# A minibinder at the strand surface of the ATP synthase CF1 epsilon subunit

A leucine on one of the target's strands lies at the center of this site, where side chains from two binder helices converge. Isoleucines and another leucine extend the nonpolar surface, and charged and polar residues border it. The target is the ATP synthase CF1 epsilon subunit from an unclassified Nitzschia, and the binder is a 65-residue minibinder.

Target sequence: MIVYIYSLANNLEEKNIDTIILPSKKGQINILDKHINLITILKMGLLRFKKSSKWNSFIIYKGIAEIKKNIILVLTNKIEQITKLNAANANKNLESILLNLQKAKTNKERLNFSSQLEKEIIFLEAIKYLP

Starting design: MTKEELAEKIEELFEKPEDNKDEDEVAIEIFRFAKKNVPGENYGQKILQYLTQFFEFVEEKELEQ

A model of the two together, with the target as the first chain:
């Protein structure tokens, strides 16, 4: 399989991948060879692919994926490396975000802080996939 | 179809009169339409630009509620 990732800042291409895991809005999707054709919306989460018995993992943001004929096309706002700094910042921010959610009085505030919380949780979970 | 005509048609998908249409379905429609009509090697980046604009539009609309 081949994956093409387009982001606003850069592009990534990887050939000869065995499997890819996508953070679909409808849940995690594991794509193997000869998968059916699919178009799905991606949420912020972990994109992971296996090549030569090695997993490669990235944080991606909102986007769309198309799976067709062993080609996976991913369009996303951003793709990031997983870093210890992201996880450290997430721990530092978590208490403040939870407090702000408790204090929120408008739907605008609740959506804003809830979105921030989801982001930080993903950074914390991503620690498992540091090289 | 010219680049300007394509941009206009994509923007029409943003502003469809059915405000209760599922935003995920609109995003997929934008992707399919742009993929069919965007020529050349850089089609991925152009499609991404349209999708980013749509996602920003939806996010702004949700914050107004």
């Amino acid at each position: 399989m081949i994956v093409y990732i387009y982001s606003l800042a850069n592009n990534l291409e990887e050939k000869n991948i065995d499997t890819i895991i996508l953070p679909s809005k409808k849940g995690q999707i594991n794509i193997l060879d000869k998968h059916i054709n699919l178009i799905t919306i991606l949420k912020m989460g972990l994109l992971r692919f296996k090549k030569s018995s090695k997993w490669n993992s990235f944080i991606i943001y909102k986007g769309i994926a198309e799976i067709k004929k062993n080609i996976i096309l991913v369009l996303t706002n951003k793709i990031e490396q997983i870093t210890k700094l992201n996880a450290a910042n997430a721990n530092k921010n978590l208490e403040s975000i939870l407090l702000n959610l408790q204090k929120a009085k408008t739907n605008k505030e609740r959506l804003n802080f809830s979105s921030q919380l989801e982001k930080e949780i993903i950074f914390l979970e991503a620690i498992k996939y540091l090289p | 179809m010219t680049k300007e005509e394509l941009a206009e048609k994509i923007e029409e998908l943003f502003e469809k009169p059915e405000d209760n249409k599922d935003e995920d379905e609109v995003a997929i429609e934008i992707f399919r339409f742009a993929k069919k009509n965007v020529p050349g090697e850089n089609y991925g980046q152009k499609i991404l630009q349209y999708l980013t604009q749509f996602f920003e539009f939806v996010e702004e609309k949700e914050l107004e509620q």

All structures and binding outcomes described here are computed, not measured.

At the start, binder helix 2 lays F31 across target I39, I64, E66, L73 and L75, while helix 3 brings I47, L48 and L51 against the same L75. Each trial is compared with the working design, the best one up to that point.

## The central leucine and its charged border

The first trial combines G44I and I47T in binder helix 3, and predicted affinity is higher. Glycine only grazes target Y6 and L75, whereas isoleucine rests against Y6, and the new threonine preserves the contact with L75. Binder L48 also reaches Y6 and binder E23 gains a salt bridge to target K62, although binder Q45 loses its hydrogen bonds to target S7 and N11. Covering the tyrosine with nonpolar side chains plausibly helps, but neither substitution can be credited alone. Both enter the working design.

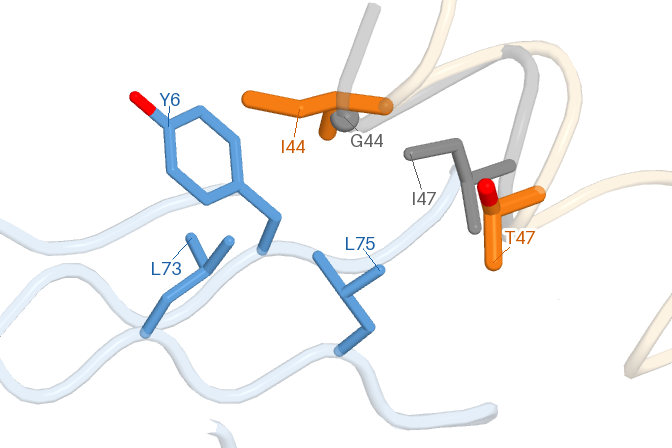
G44I and I47T beside target Y6, L73 and L75, with old side chains in gray, new ones in orange and target residues in blue. Throughout, dashed lines are the polar contacts of just the one model drawn; the description keeps to bonds found in a majority of the models.

E23I, in binder helix 2, leaves predicted affinity about the same and is not retained. The glutamate forms salt bridges with target K25 and K62, while isoleucine finds no lasting contact. These ion pairs therefore seem to add little, perhaps because water competes well for charges on target loops.

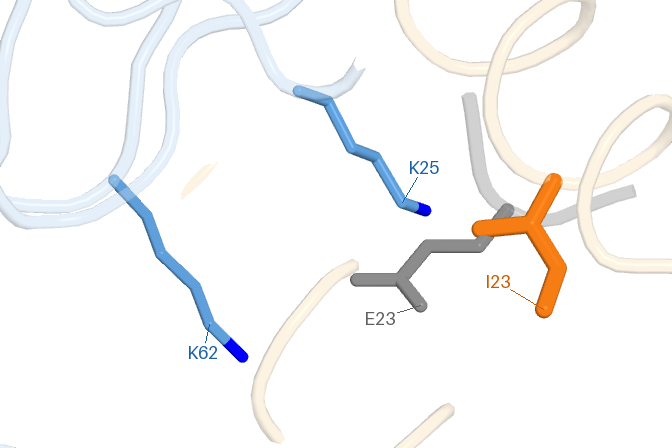
E23I with target K25 and K62.

Pairing K35D in helix 2 with F55L in helix 3 is computed to be strongly unfavorable, and both are dropped. In the working design, binder K35 forms a salt bridge with target E66, and binder F55 lies against target K62. The variant cannot be placed reliably, so its contacts are unknown. Aspartate could repel E66, and leucine could cover the lysine less well than a ring does, but the trial does not separate these possibilities.

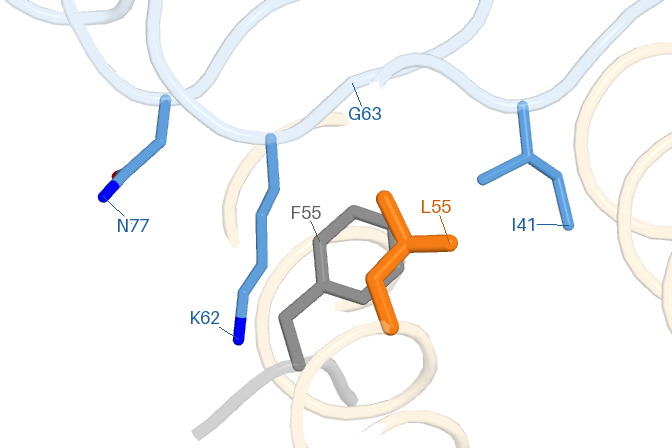
F55L with target I41, K62, G63 and N77.

## Along helix 3 to the target's helical edge

The single substitution L48T is predicted to weaken binding, so leucine stays. Binder L48 spans target Y6, S7, L8 and L75, whereas threonine holds only S7 and L8. New packing by binder L51 on target L75, and by binder T52 on target N77, does not compensate. The short, branched side chain apparently fails to bridge the strand residues Y6 and L75.

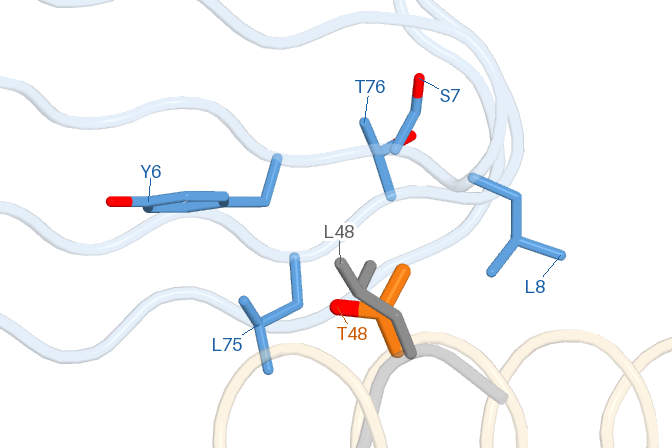
L48T with target Y6, S7, L8, L75 and T76.

A variant carrying L48A and L63F underperforms greatly in silico and is set aside. It has no dependable bound structure. Alanine would be expected to give up much of the central packing of binder L48, in keeping with the threonine result. However, binder L63 sits against target K108 and N112 near the end of helix 3, and a bulky ring there may also contribute.

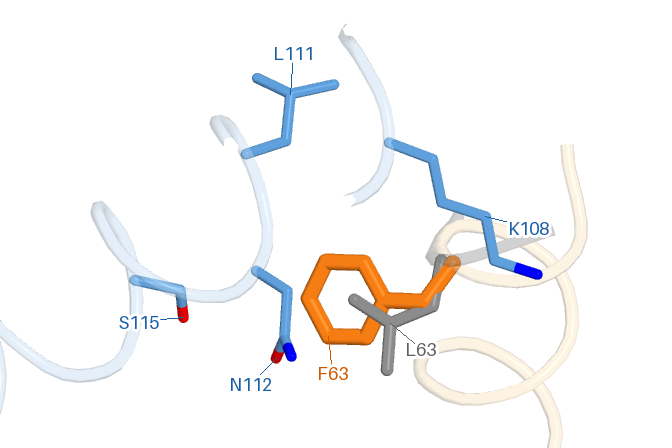
L63F with target K108, L111, N112 and S115.

With E23Q and L63A together, predicted affinity is essentially unchanged, and the working design stands. Glutamine, like isoleucine before it, gives up the salt bridges to target K25 and K62. Alanine still meets target K108 but no longer N112. Unless the effects cancel, neither the charge at binder position 23 nor the full leucine at 63 matters much.

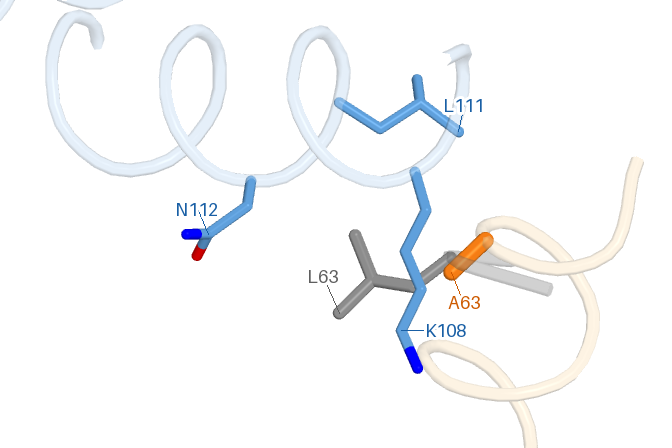
L63A with target K108, L111 and N112.

Q49E and E59R, both in helix 3, are computed to be neutral and are not kept. Binder residue 49 only brushes target L8, whether as amide or acid. Binder E59 has no stable partner, and arginine just reaches target N112 and S115. Both positions are probably too peripheral for their charge to count for much.

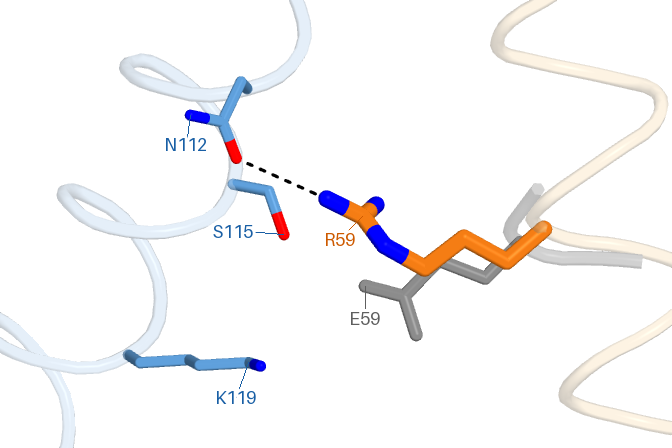
E59R with target N112, S115 and K119.

## The strand surface and its rim

Introducing two tryptophans, I28W in helix 2 and I44W in helix 3, is predicted to weaken binding severely. In the working design, binder I28 rests on target I39 and I41, and binder I44 on target Y6. No trustworthy arrangement emerges for the variant. An indole may be too large for the space between helix and strands at either position or both, and the isoleucines remain.

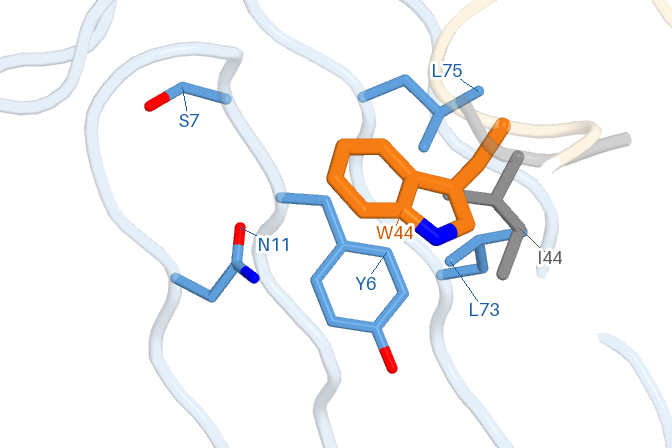
I44W with target Y6, S7, N11, L73 and L75.

K35M, in helix 2, outperforms the working design in silico and is carried forward. The lysine pairs with target E66, but since the first trial it has also been close to the positive charge of target K68. Methionine has neither interaction and only skims target L73. Meanwhile binder I44 gains target L75, binder Q45 regains its hydrogen bond to the target S7 backbone, and binder I28 loses target I41. A neutral side chain may suit this mixed-charge rim, where either sign meets a repelling neighbor, an inference that also fits the earlier aspartate variant.

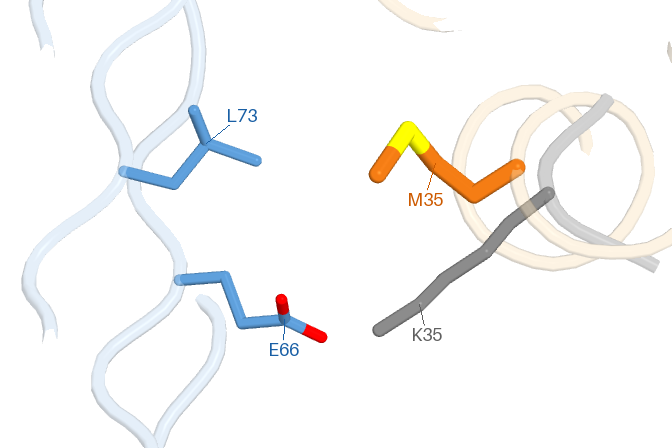
K35M with target E66 and L73.

Predicted affinity holds level with T52V in helix 3, and threonine is retained. Its hydroxyl forms a hydrogen bond with target N77, while the similarly shaped valine packs against N77 and L8. Binder L51 also gains contact with target L75. The added packing seems to offset the lost polar bond.

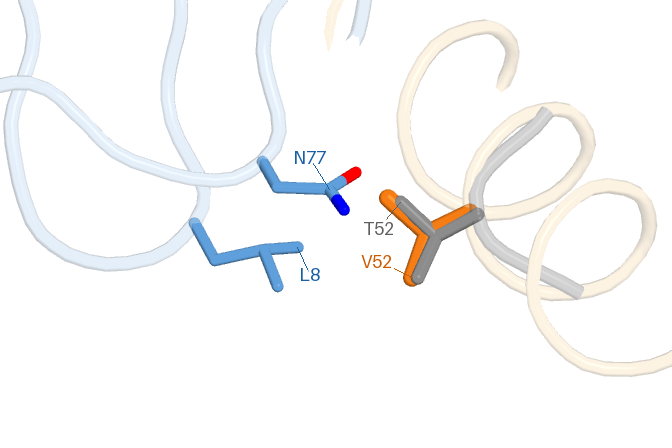
T52V with target L8 and N77.

For R32Y in helix 2 combined with L51M in helix 3, predicted affinity is much lower, and neither is adopted. Binder R32 ordinarily leans on target I39, and binder L51 on target I64. The variant's placement is too uncertain to give new contacts. A rigid ring may fit poorly where flexible arginine lies, or methionine may match I64 less well than leucine does.

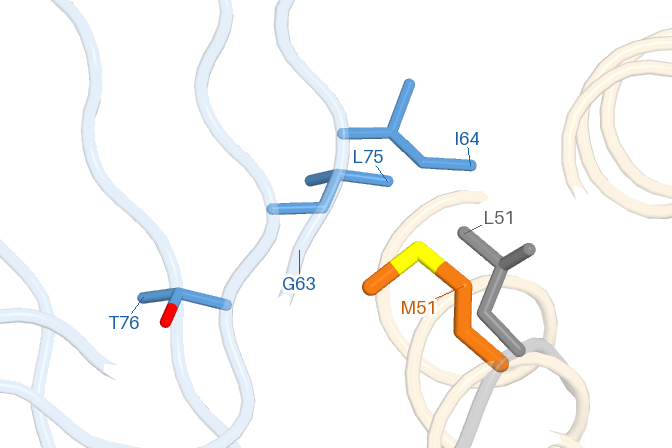
L51M with target G63, I64, L75 and T76.

## Outlying positions and the polar contacts around the core

P17V in helix 1 and E56D in helix 3 are together computed to be favorable, and both join the working design. Neither position makes a persistent contact with the target before or after substitution. The contacts do not explain the gain, and it cannot be assigned to either one.

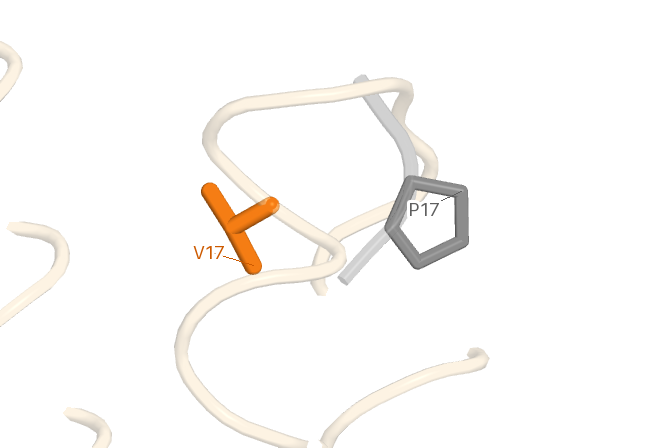
P17V, with the old binder laid onto the new pose and no target residue near enough to be drawn.

The next trial joins D24F in helix 2 with T52G in helix 3 and is predicted to weaken binding greatly. Phenylalanine still lies against target K25 and I41 but cannot keep the aspartate's salt bridge to K25. Glycine loses the hydrogen bond to target N77, and the bond from binder Q45 to the target S7 backbone also disappears. Because valine is tolerated at 52, losing the N77 bond alone is an unlikely cause. The lost charge, the added ring, or glycine's lack of packing and low helix propensity could each contribute. Both substitutions are discarded.

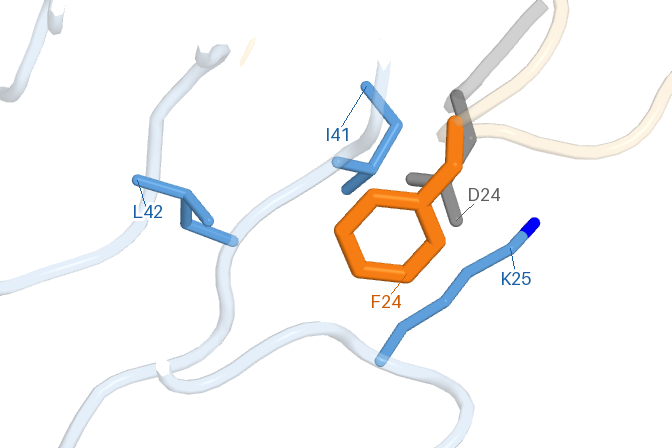
D24F with target K25, I41 and L42.

L48N with T52V performs about as well as the working design in silico and does not replace it. Binder L48 by now covers target Y6, S7, L8, L75 and T76. Asparagine keeps the L75 contact and forms hydrogen bonds to the backbone of Y6 and T76, while valine again meets L8 and N77. Binder I44 and L51 gain target L73 and L75, respectively, and binder L63 leaves target K108. Unlike threonine, asparagine still links Y6 with L75, which may explain why this polar residue is tolerated here.

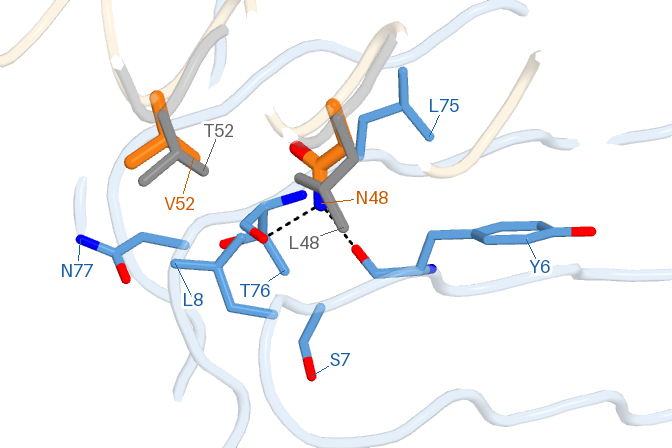
L48N and T52V with target Y6, S7, L8, L75, T76 and N77.

Combining L48I and L63Q makes no appreciable difference to predicted affinity, so both leucines stay. Isoleucine loses target T76 but retains Y6, S7, L8 and L75, which suggests that threonine's shortcoming is not branching alone. Glutamine keeps target K108 while losing L111, and binder F55 gains target I41. Binder position 63 again appears permissive.

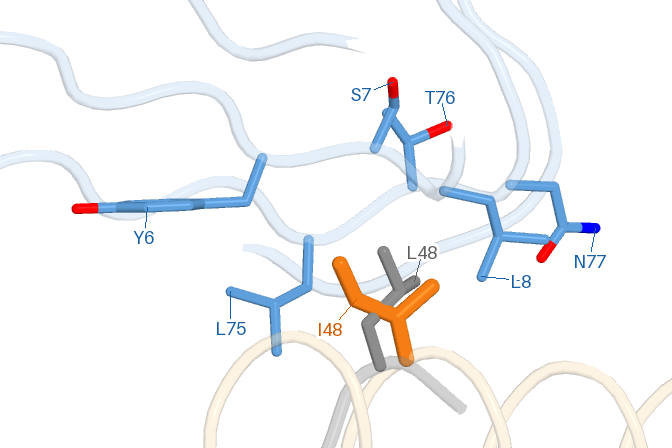
L48I with target Y6, S7, L8, L75, T76 and N77.

P39T, in a binder loop, together with T52V is computed to be neutral, and the pair is not adopted. Binder residue 39 has no steady partner on the target in either form. Valine trades the hydrogen bond to target N77 for contact with L8, while binder I44 and L51 gain target L73 and L75. Packing once more seems to balance the missing hydroxyl.

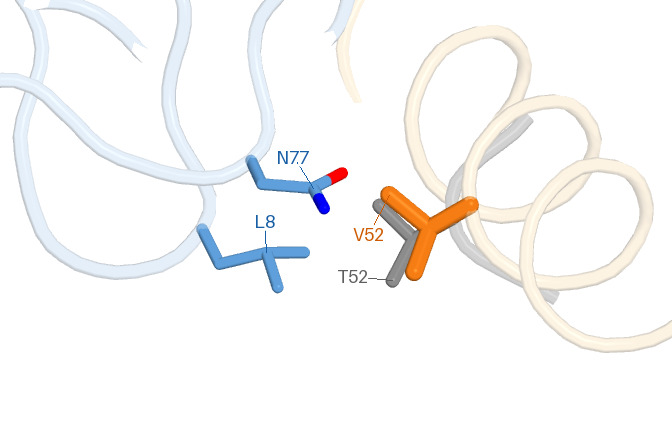
T52V beside target L8 and N77.

## The interface as a whole

The best design overall carries P17V, K35M, G44I, I47T and E56D. Its predicted affinity is far higher than that of the starting design, and its interface is modelled with confidence.

Final design: MTKEELAEKIEELFEKVEDNKDEDEVAIEIFRFAMKNVPGENYIQKTLQYLTQFFDFVEEKELEQ

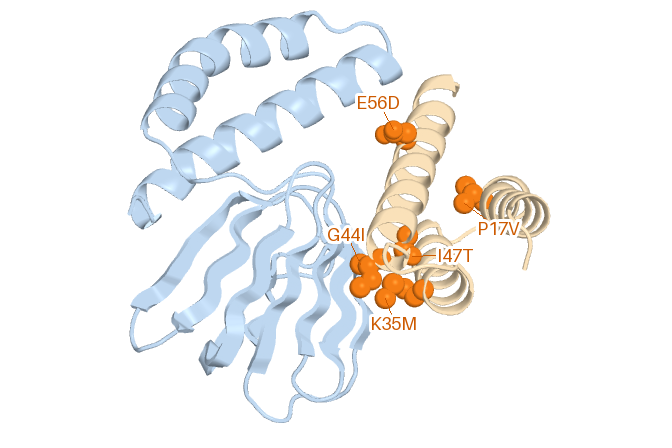
The final complex, with the target in pale blue, the binder in pale orange and side chains that differ from the start as orange spheres.

The predictions favor a binder that covers the target's strands with closely fitting, mostly nonpolar side chains. Binder F31, which is never varied, spans the central patch, with I28 and R32 on target I39, L51 on target I64, and F55 on target K62 and G63. Binder I44 and T47, favored as a pair, cover target Y6 and L75. Position 48 appears to need a side chain that engages both of those residues, as leucine does and as isoleucine and asparagine do in paired substitutions.

At the rim, the predictions favor neutral methionine at binder position 35 and either threonine or valine at 52, and they support keeping aspartate at 24 opposite target K25. Binder positions 23, 39, 49 and 59 tolerate the replacements tried, as 63 does alanine and glutamine. The predictions argue against threonine at 48. With less certainty, because each was tried in a pair, they also argue against alanine at 48, glycine at 52, aspartate at 35, methionine at 51, leucine at 55, and new aromatic bulk at 24, 28, 32, 44 or 63.